# Reshaping a minibinder for a polyketide cyclase

The target is a polyketide cyclase from Actinomycetes.

Target sequence: MGTFQFRDRWRLPIDVTTAYAVLADVDRYAEWWPQVRRIERLDDESGHAFVRSLLPYTLDLFLTREVADPVGLVLRVRIAGDLEGWSQWRLVADPDPHHPDRGQGTGRTVAEYTLAEYTQKAVVTAPGLRRLVPVAGAVLRANHRWMMRSGQRGLVARLRA

Starting binder, the first template: SEEIRKELISLLAQLLNLFGQPESEVIEVFSEIEDLKELKAVVQVWIDMLSEAYADYKKKKKLDIPVNPTDESFNELVAQLQEVIAMPNNN

Predicted complex (target, then binder):
Amino acid sequence: MGTFQFRDRWRLPIDVTTAYAVLADVDRYAEWWPQVRRIERLDDESGHAFVRSLLPYTLDLFLTREVADPVGLVLRVRIAGDLEGWSQWRLVADPDPHHPDRGQGTGRTVAEYTLAEYTQKAVVTAPGLRRLVPVAGAVLRANHRWMMRSGQRGLVARLRA
Amino acid sequence: SEEIRKELISLLAQLLNLFGQPESEVIEVFSEIEDLKELKAVVQVWIDMLSEAYADYKKKKKLDIPVNPTDESFNELVAQLQEVIAMPNNN
């Protein structure tokens, strides 16, 4: 009820080193993630993300870098403000080297793929969102799904352009 | 019941469109809520939050930004939504 956990997986058409660099560059999230309206950097480790929700409000999330491990392929931020908790990317190379070509037998060479696992644990702290308590699971799941679906589409489109 | 569910999603999409959300995105997201009772509860939450946000916006009246909703259009959509929410879940 008070704490929500999410787990999502994006399949990205790039190698893990490139995927890490792209996802670590939080300043550029607004360029491909439609719901991320603006990033305001405060210093090398922290800043604000202004995120659109299905409500008529923009969420103000204060993000602090907690883990940036290019060897372990983990990126984690602490979240404060309108949400409190953390979010994390964990990357692995795609374990399926035989990705079938959808074409009519004229195959394209498939680039390396990365499985990017997103996990989030957070509590809603914004006063306007407290009204969600009776239906918080369904509302939060719908909004989260919208965010993640749109983000994946936006990033894949940017990478294939 | 399916007719009621589709009507709720359509009306909510129209209401959110008054605030700049594309109807197709709203329909896509809320169509994933299959249970009508759950959908009604979620829609009621959105009505309450949008009503409060709209009232606060009107009180300030300091913004030159055009407001897509009129009182009439907003209130009519809310009334239609409340009527559908009041219908029995199983027709």

All structures and binding outcomes here come from computation rather than experiment.

## 1. E38W and A53D

Q: True or false: E38W with A53D, both in binder helix 3, is predicted to cost some binding.

A: True, predicted binding drops. In the template, E38 forms a salt bridge with target R141 and touches target A138, while A53 rests on target P56. The new design cannot be placed reliably, so its contacts are unknown. Crowding by tryptophan or a charge beside the proline could be responsible. Neither replacement is kept.

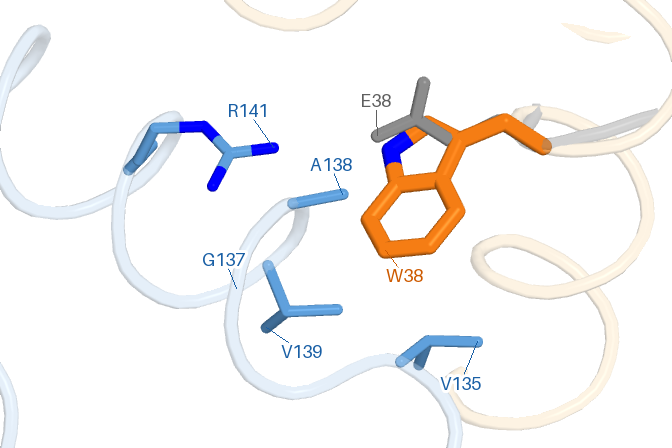
E38W laid onto the template's pose, with the old side chain gray, the new one orange, and target V135, A138 and R141 blue. In every panel, a dashed line is a polar contact in that particular model; the discussion ignores those that don't recur across predictions.

## 2. M49Y and T70S

Q: Would one expect the M49Y, T70S design to bind less well than the template?

A: No, comparable binding is expected. In helix 3, M49 touches target L55, and the larger tyrosine also reaches target P56 and L132, without evident benefit. Binder position 70, in a loop, makes no lasting target contact as either residue. The template stays.

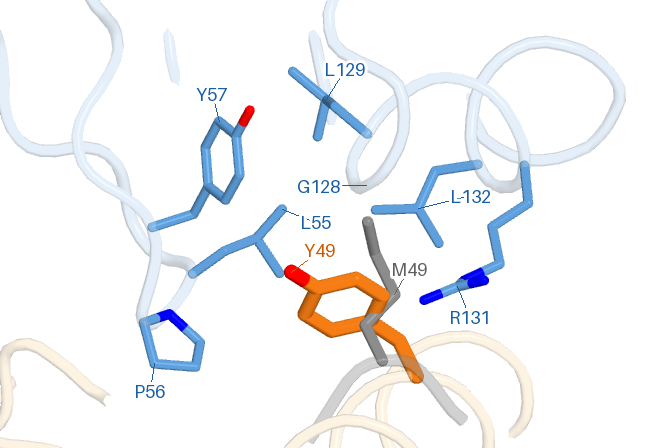
M49Y beside target L55, P56 and L132.

## 3. V45W and E52Y

Q: Is the design with V45W and E52Y, both in helix 3, predicted to bind more strongly?

A: No, it is predicted to bind about as well. V45 meets target L132 and V135, and tryptophan adds target L55, L129 and V139. Tyrosine lies against target R131, where E52 forms a salt bridge. Added hydrophobic contact may offset the lost charge pair, but the effects cannot be separated. Neither is kept.

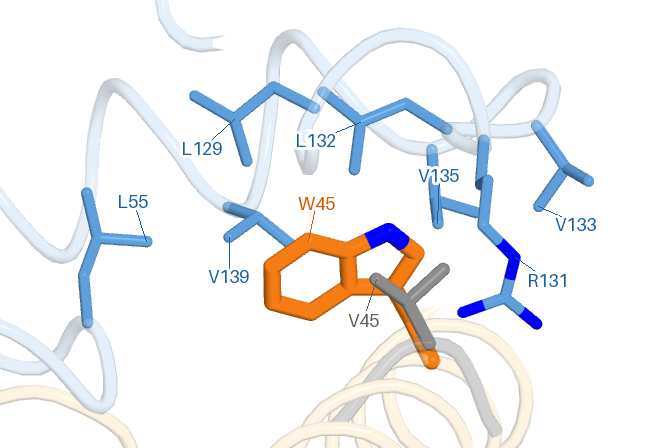
V45W among target L55, L129, L132, V135 and V139.

## 4. W46H

Q: True or false: W46H, in helix 3, would reduce predicted binding.

A: False; predicted binding is retained. W46 lies against target L54, L55 and V139 and hydrogen-bonds to the L54 backbone. Histidine keeps only the L55 contact. New contacts from binder Q21 to target W146 and binder F30 to target A142 may compensate. The template keeps W46.

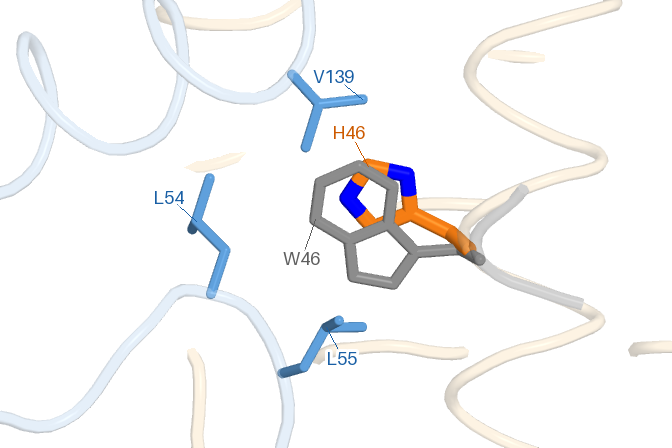
W46H beside target L54, L55 and V139.

## 5. L50F

Q: Is the design with L50F, in helix 3, expected to bind less well than the template?

A: No, it is expected to bind better. Leucine touches target P56, whereas phenylalanine covers both L55 and P56, suggesting that a flat ring suits this hydrophobic stretch of loop. Binder D64 also gains a backbone hydrogen bond to target R37 and contact with target T58. This design becomes the template.

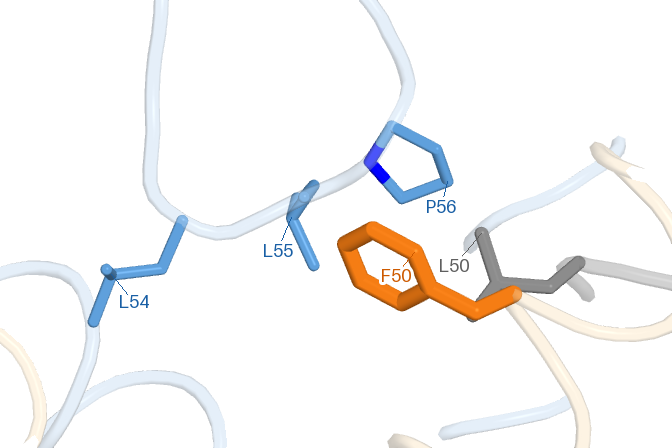
L50F beside target L54, L55 and P56.

## 6. M49Y

Q: Does M49Y alone make the template a stronger predicted binder?

A: No, predicted binding is weaker. Here M49 already reaches target L55, P56 and L132. Tyrosine keeps these and hydrogen-bonds to the backbone of target G128 and L129, but binder D64 loses its hold on target R37 and T58. Accommodating the ring may shift the binder at a cost elsewhere. The template keeps M49.

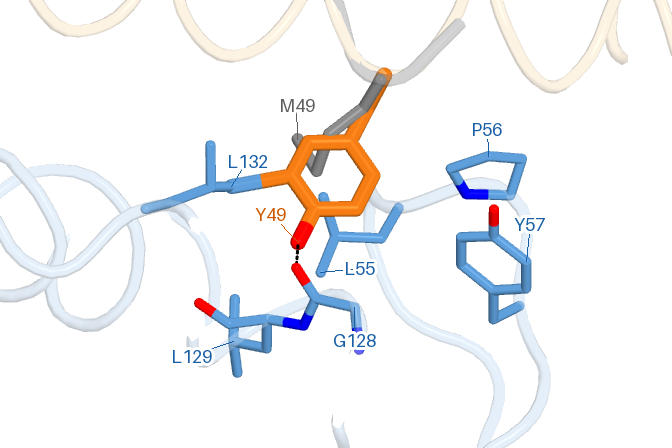
M49Y among target L55, P56, G128, L129 and L132.

## 7. E38K

Q: True or false: reversing a helix 3 charge with E38K is predicted to cost binding.

A: False; modelled binding holds. In this template E38 only grazes target A138 and R141, and lysine makes no persistent contact, so there is probably little to lose. Binder D64 slips away from target T58 without apparent penalty. The template is unchanged.

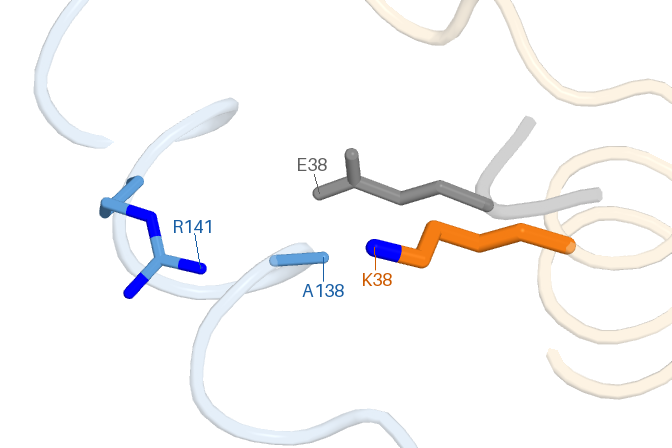
E38K near target A138 and R141.

## 8. Q21K and A53G

Q: Would one expect the Q21K, A53G design to bind less well?

A: No, similar binding is expected. Q21, in a binder loop, touches target L54 and hydrogen-bonds to the backbone of target S53. Lysine does both and also bonds to the backbone of target L55. In helix 3, glycine lacks the methyl group that A53 sets against target P56, and only brushes target P56 and Y57. Gains and losses may cancel, and neither replacement is kept.

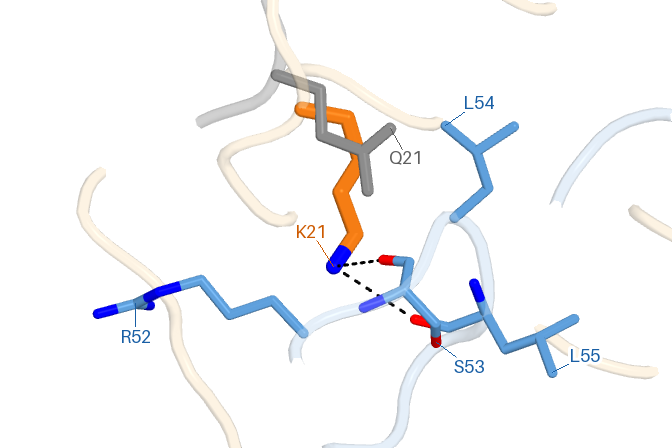
Q21K beside target R52, S53, L54 and L55.

## 9. F50Y

Q: Is the F50Y design predicted to be a stronger binder?

A: Yes, it is predicted to be stronger. The helix 3 ring stays against target L55 and P56, and tyrosine adds a hydrogen bond to the backbone of target L54. Loops often leave backbone groups free for pairing, so the hydroxyl probably adds an interaction without disturbing the packing. Y50 enters the template.

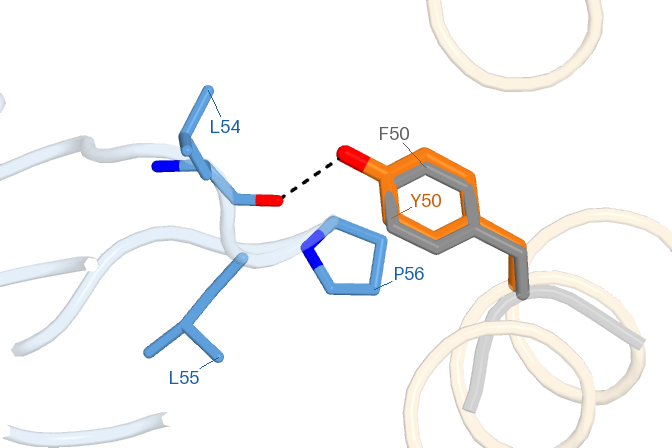
F50Y beside target L54, L55 and P56.

## 10. Q21I

Q: True or false: the loop replacement Q21I would cost some predicted binding.

A: False; it brings a large predicted gain. Isoleucine gives up glutamine's hydrogen bond to target S53, keeps contact with target L54 and adds target R52 and W146. A branched hydrocarbon plausibly fits between leucine, tryptophan and the arginine stem better than glutamine or lysine, whose tips are costly to take out of water. Among other shifts, binder V29 leaves target L54 and gains a backbone hydrogen bond to target R145. This design becomes the template.

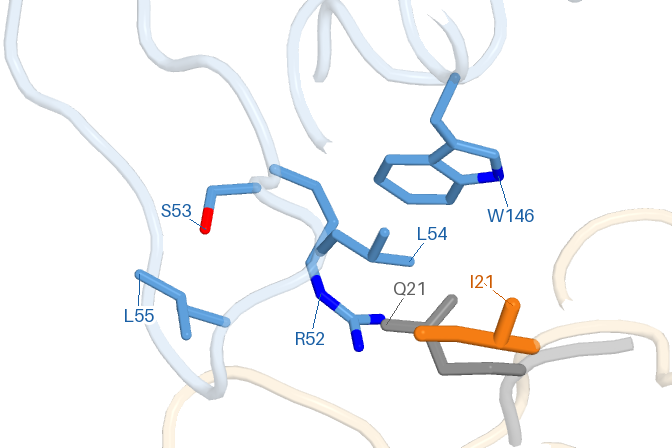
Q21I among target R52, S53, L54 and W146.

## 11. W46F and M49Y

Q: Would one expect the design with W46F and M49Y, both in helix 3, to bind less well?

A: No, it is expected to bind better. Phenylalanine keeps tryptophan's contacts with target L54, L55 and V139 but loses its hydrogen bond. Tyrosine retains methionine's contacts with target L55, P56 and Y57, adds target R131 and L132, and hydrogen-bonds to the backbone of target G128.

M49Y alone is unfavorable in design 6, so perhaps a smaller neighbor makes room for it. However, the template has also changed since then, and neither replacement can take the credit alone. Both are carried forward.

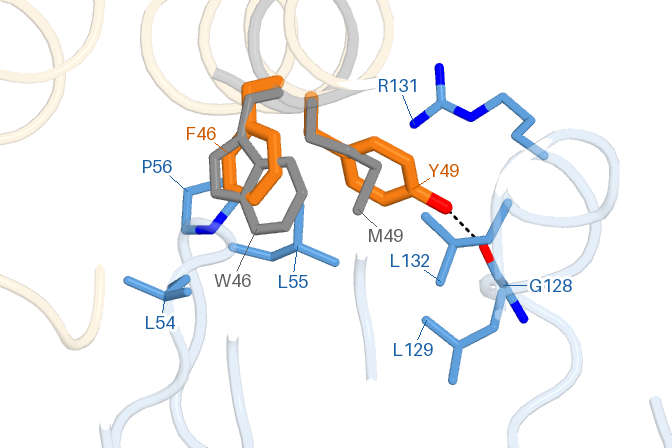
M49Y and W46F beside target L54, L55, P56, G128, R131 and L132.

## 12. E32D and E38F

Q: Is the E32D, E38F design a stronger predicted binder?

A: No, it is predicted to bind about equally. In helix 2, E32 forms salt bridges with target R145 and R149, while the shorter aspartate reaches only R145. In helix 3, phenylalanine keeps the contact of E38 with target A138 and adds target V135. The changes may balance, and the template stays.

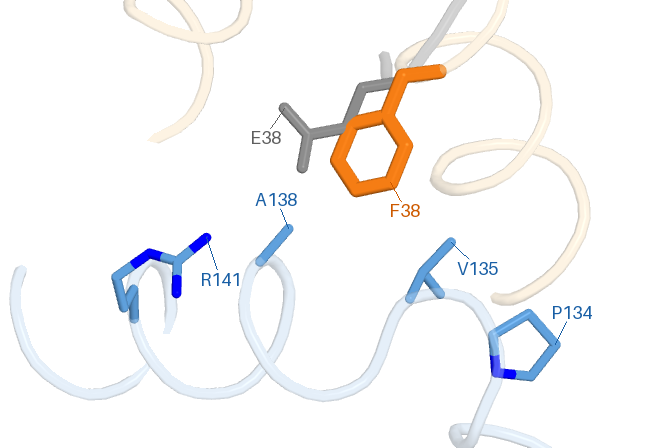
E38F near target P134, V135, A138 and R141.

## 13. Y49E

Q: True or false: Y49E, in helix 3, is predicted to weaken binding.

A: False; predicted binding is preserved. Glutamate loses tyrosine's contacts with target G128, R131 and L132, but still lies along target L55 and P56 and hydrogen-bonds to target Y57. The ring's extra reach therefore seems dispensable here. The template keeps Y49.

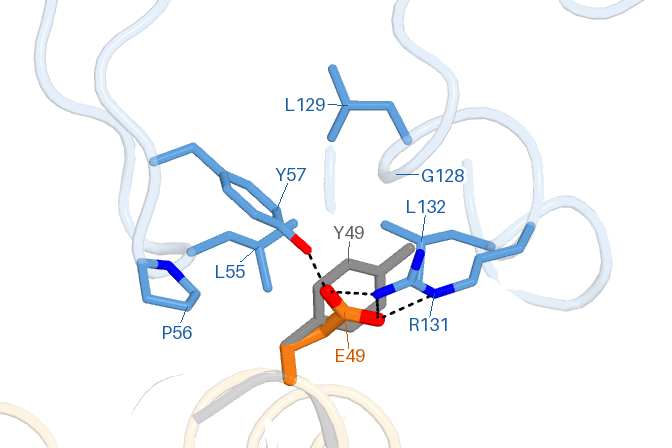
Y49E among target L55, P56, Y57, G128, R131 and L132.

## 14. F46V

Q: Would one expect F46V, in helix 3, to bind less well than the template?

A: No, much the same binding is expected. Phenylalanine sits against target L54, L55 and V139, whereas valine scarcely reaches L55. Binder E38 regains its salt bridge with target R141 and binder Y49 meets target L129, though the contacts do not fully explain the tolerance. F46 stays.

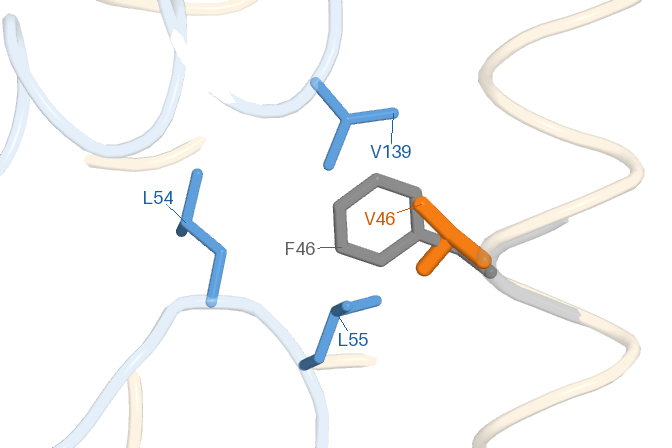
F46V beside target L54, L55 and V139.

## 15. E28P

Q: Is the design with E28P, in helix 2, predicted to bind more strongly?

A: No, its computed binding is about the same. Proline still touches target R149 but loses glutamate's salt bridges with target R149 and R153. Binder E32 also loses its bridge to R149, and binder V29 its hydrogen bond to target R145. Such polar pairings may contribute little when water competes for them. E28 stays.

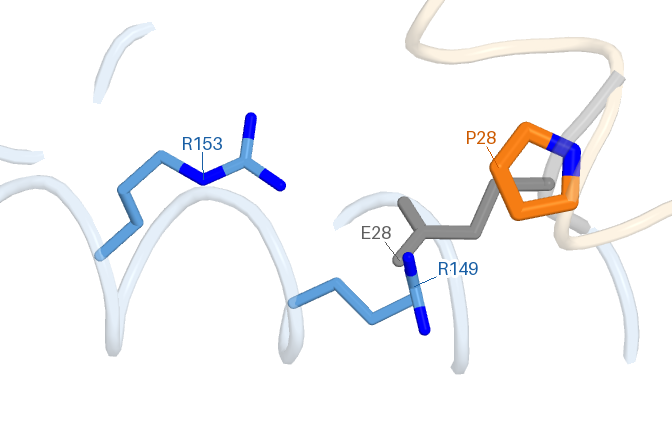
E28P beside target R149 and R153.

## What this target wants from a binder

The best design carries Q21I, W46F, M49Y and L50Y, and is predicted to bind far better than the start.

Final sequence: SEEIRKELISLLAQLLNLFGIPESEVIEVFSEIEDLKELKAVVQVFIDYYSEAYADYKKKKKLDIPVNPTDESFNELVAQLQEVIAMPNNN

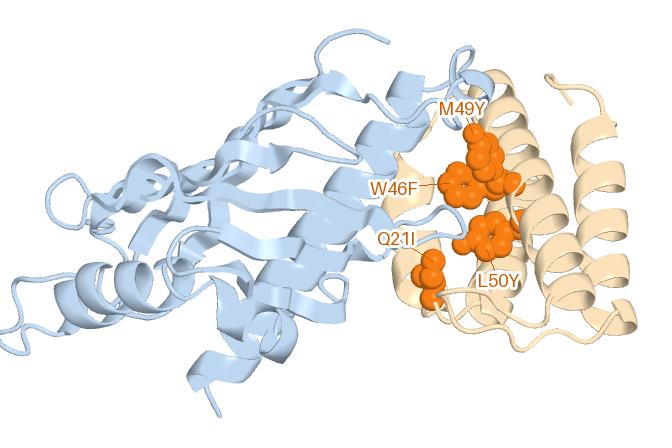
The whole final complex, with the target pale blue, the binder pale orange and side chains that differ from the start as orange spheres.

The predictions favor hydrophobic coverage of the target's L54–P56 loop and nearby W146. The clearest preferences are at binder positions 21 and 50. Position 21 favors nonpolar isoleucine over glutamine, even at the price of a hydrogen bond. Position 50 favors an aromatic ring against target L55 and P56, especially tyrosine, which also bonds to the loop backbone.

Binder positions 46 and 49 flank the same loop. Phenylalanine and tyrosine are favored there as a pair, yet valine at 46 or glutamate at 49 is tolerated, so neither ring appears essential. Binder V42 and V45 extend the nonpolar surface toward target V135. Binder E28, E32 and E52 pair with target arginines, but designs that lose some of these bridges fare about as well.

The predictions argue against combining tryptophan at binder position 38 with aspartate at 53, and against adding Y49 alone to a binder carrying Q21, W46 and F50. Extra contacts do not reliably improve predicted binding, so each replacement needs judging in the template that receives it.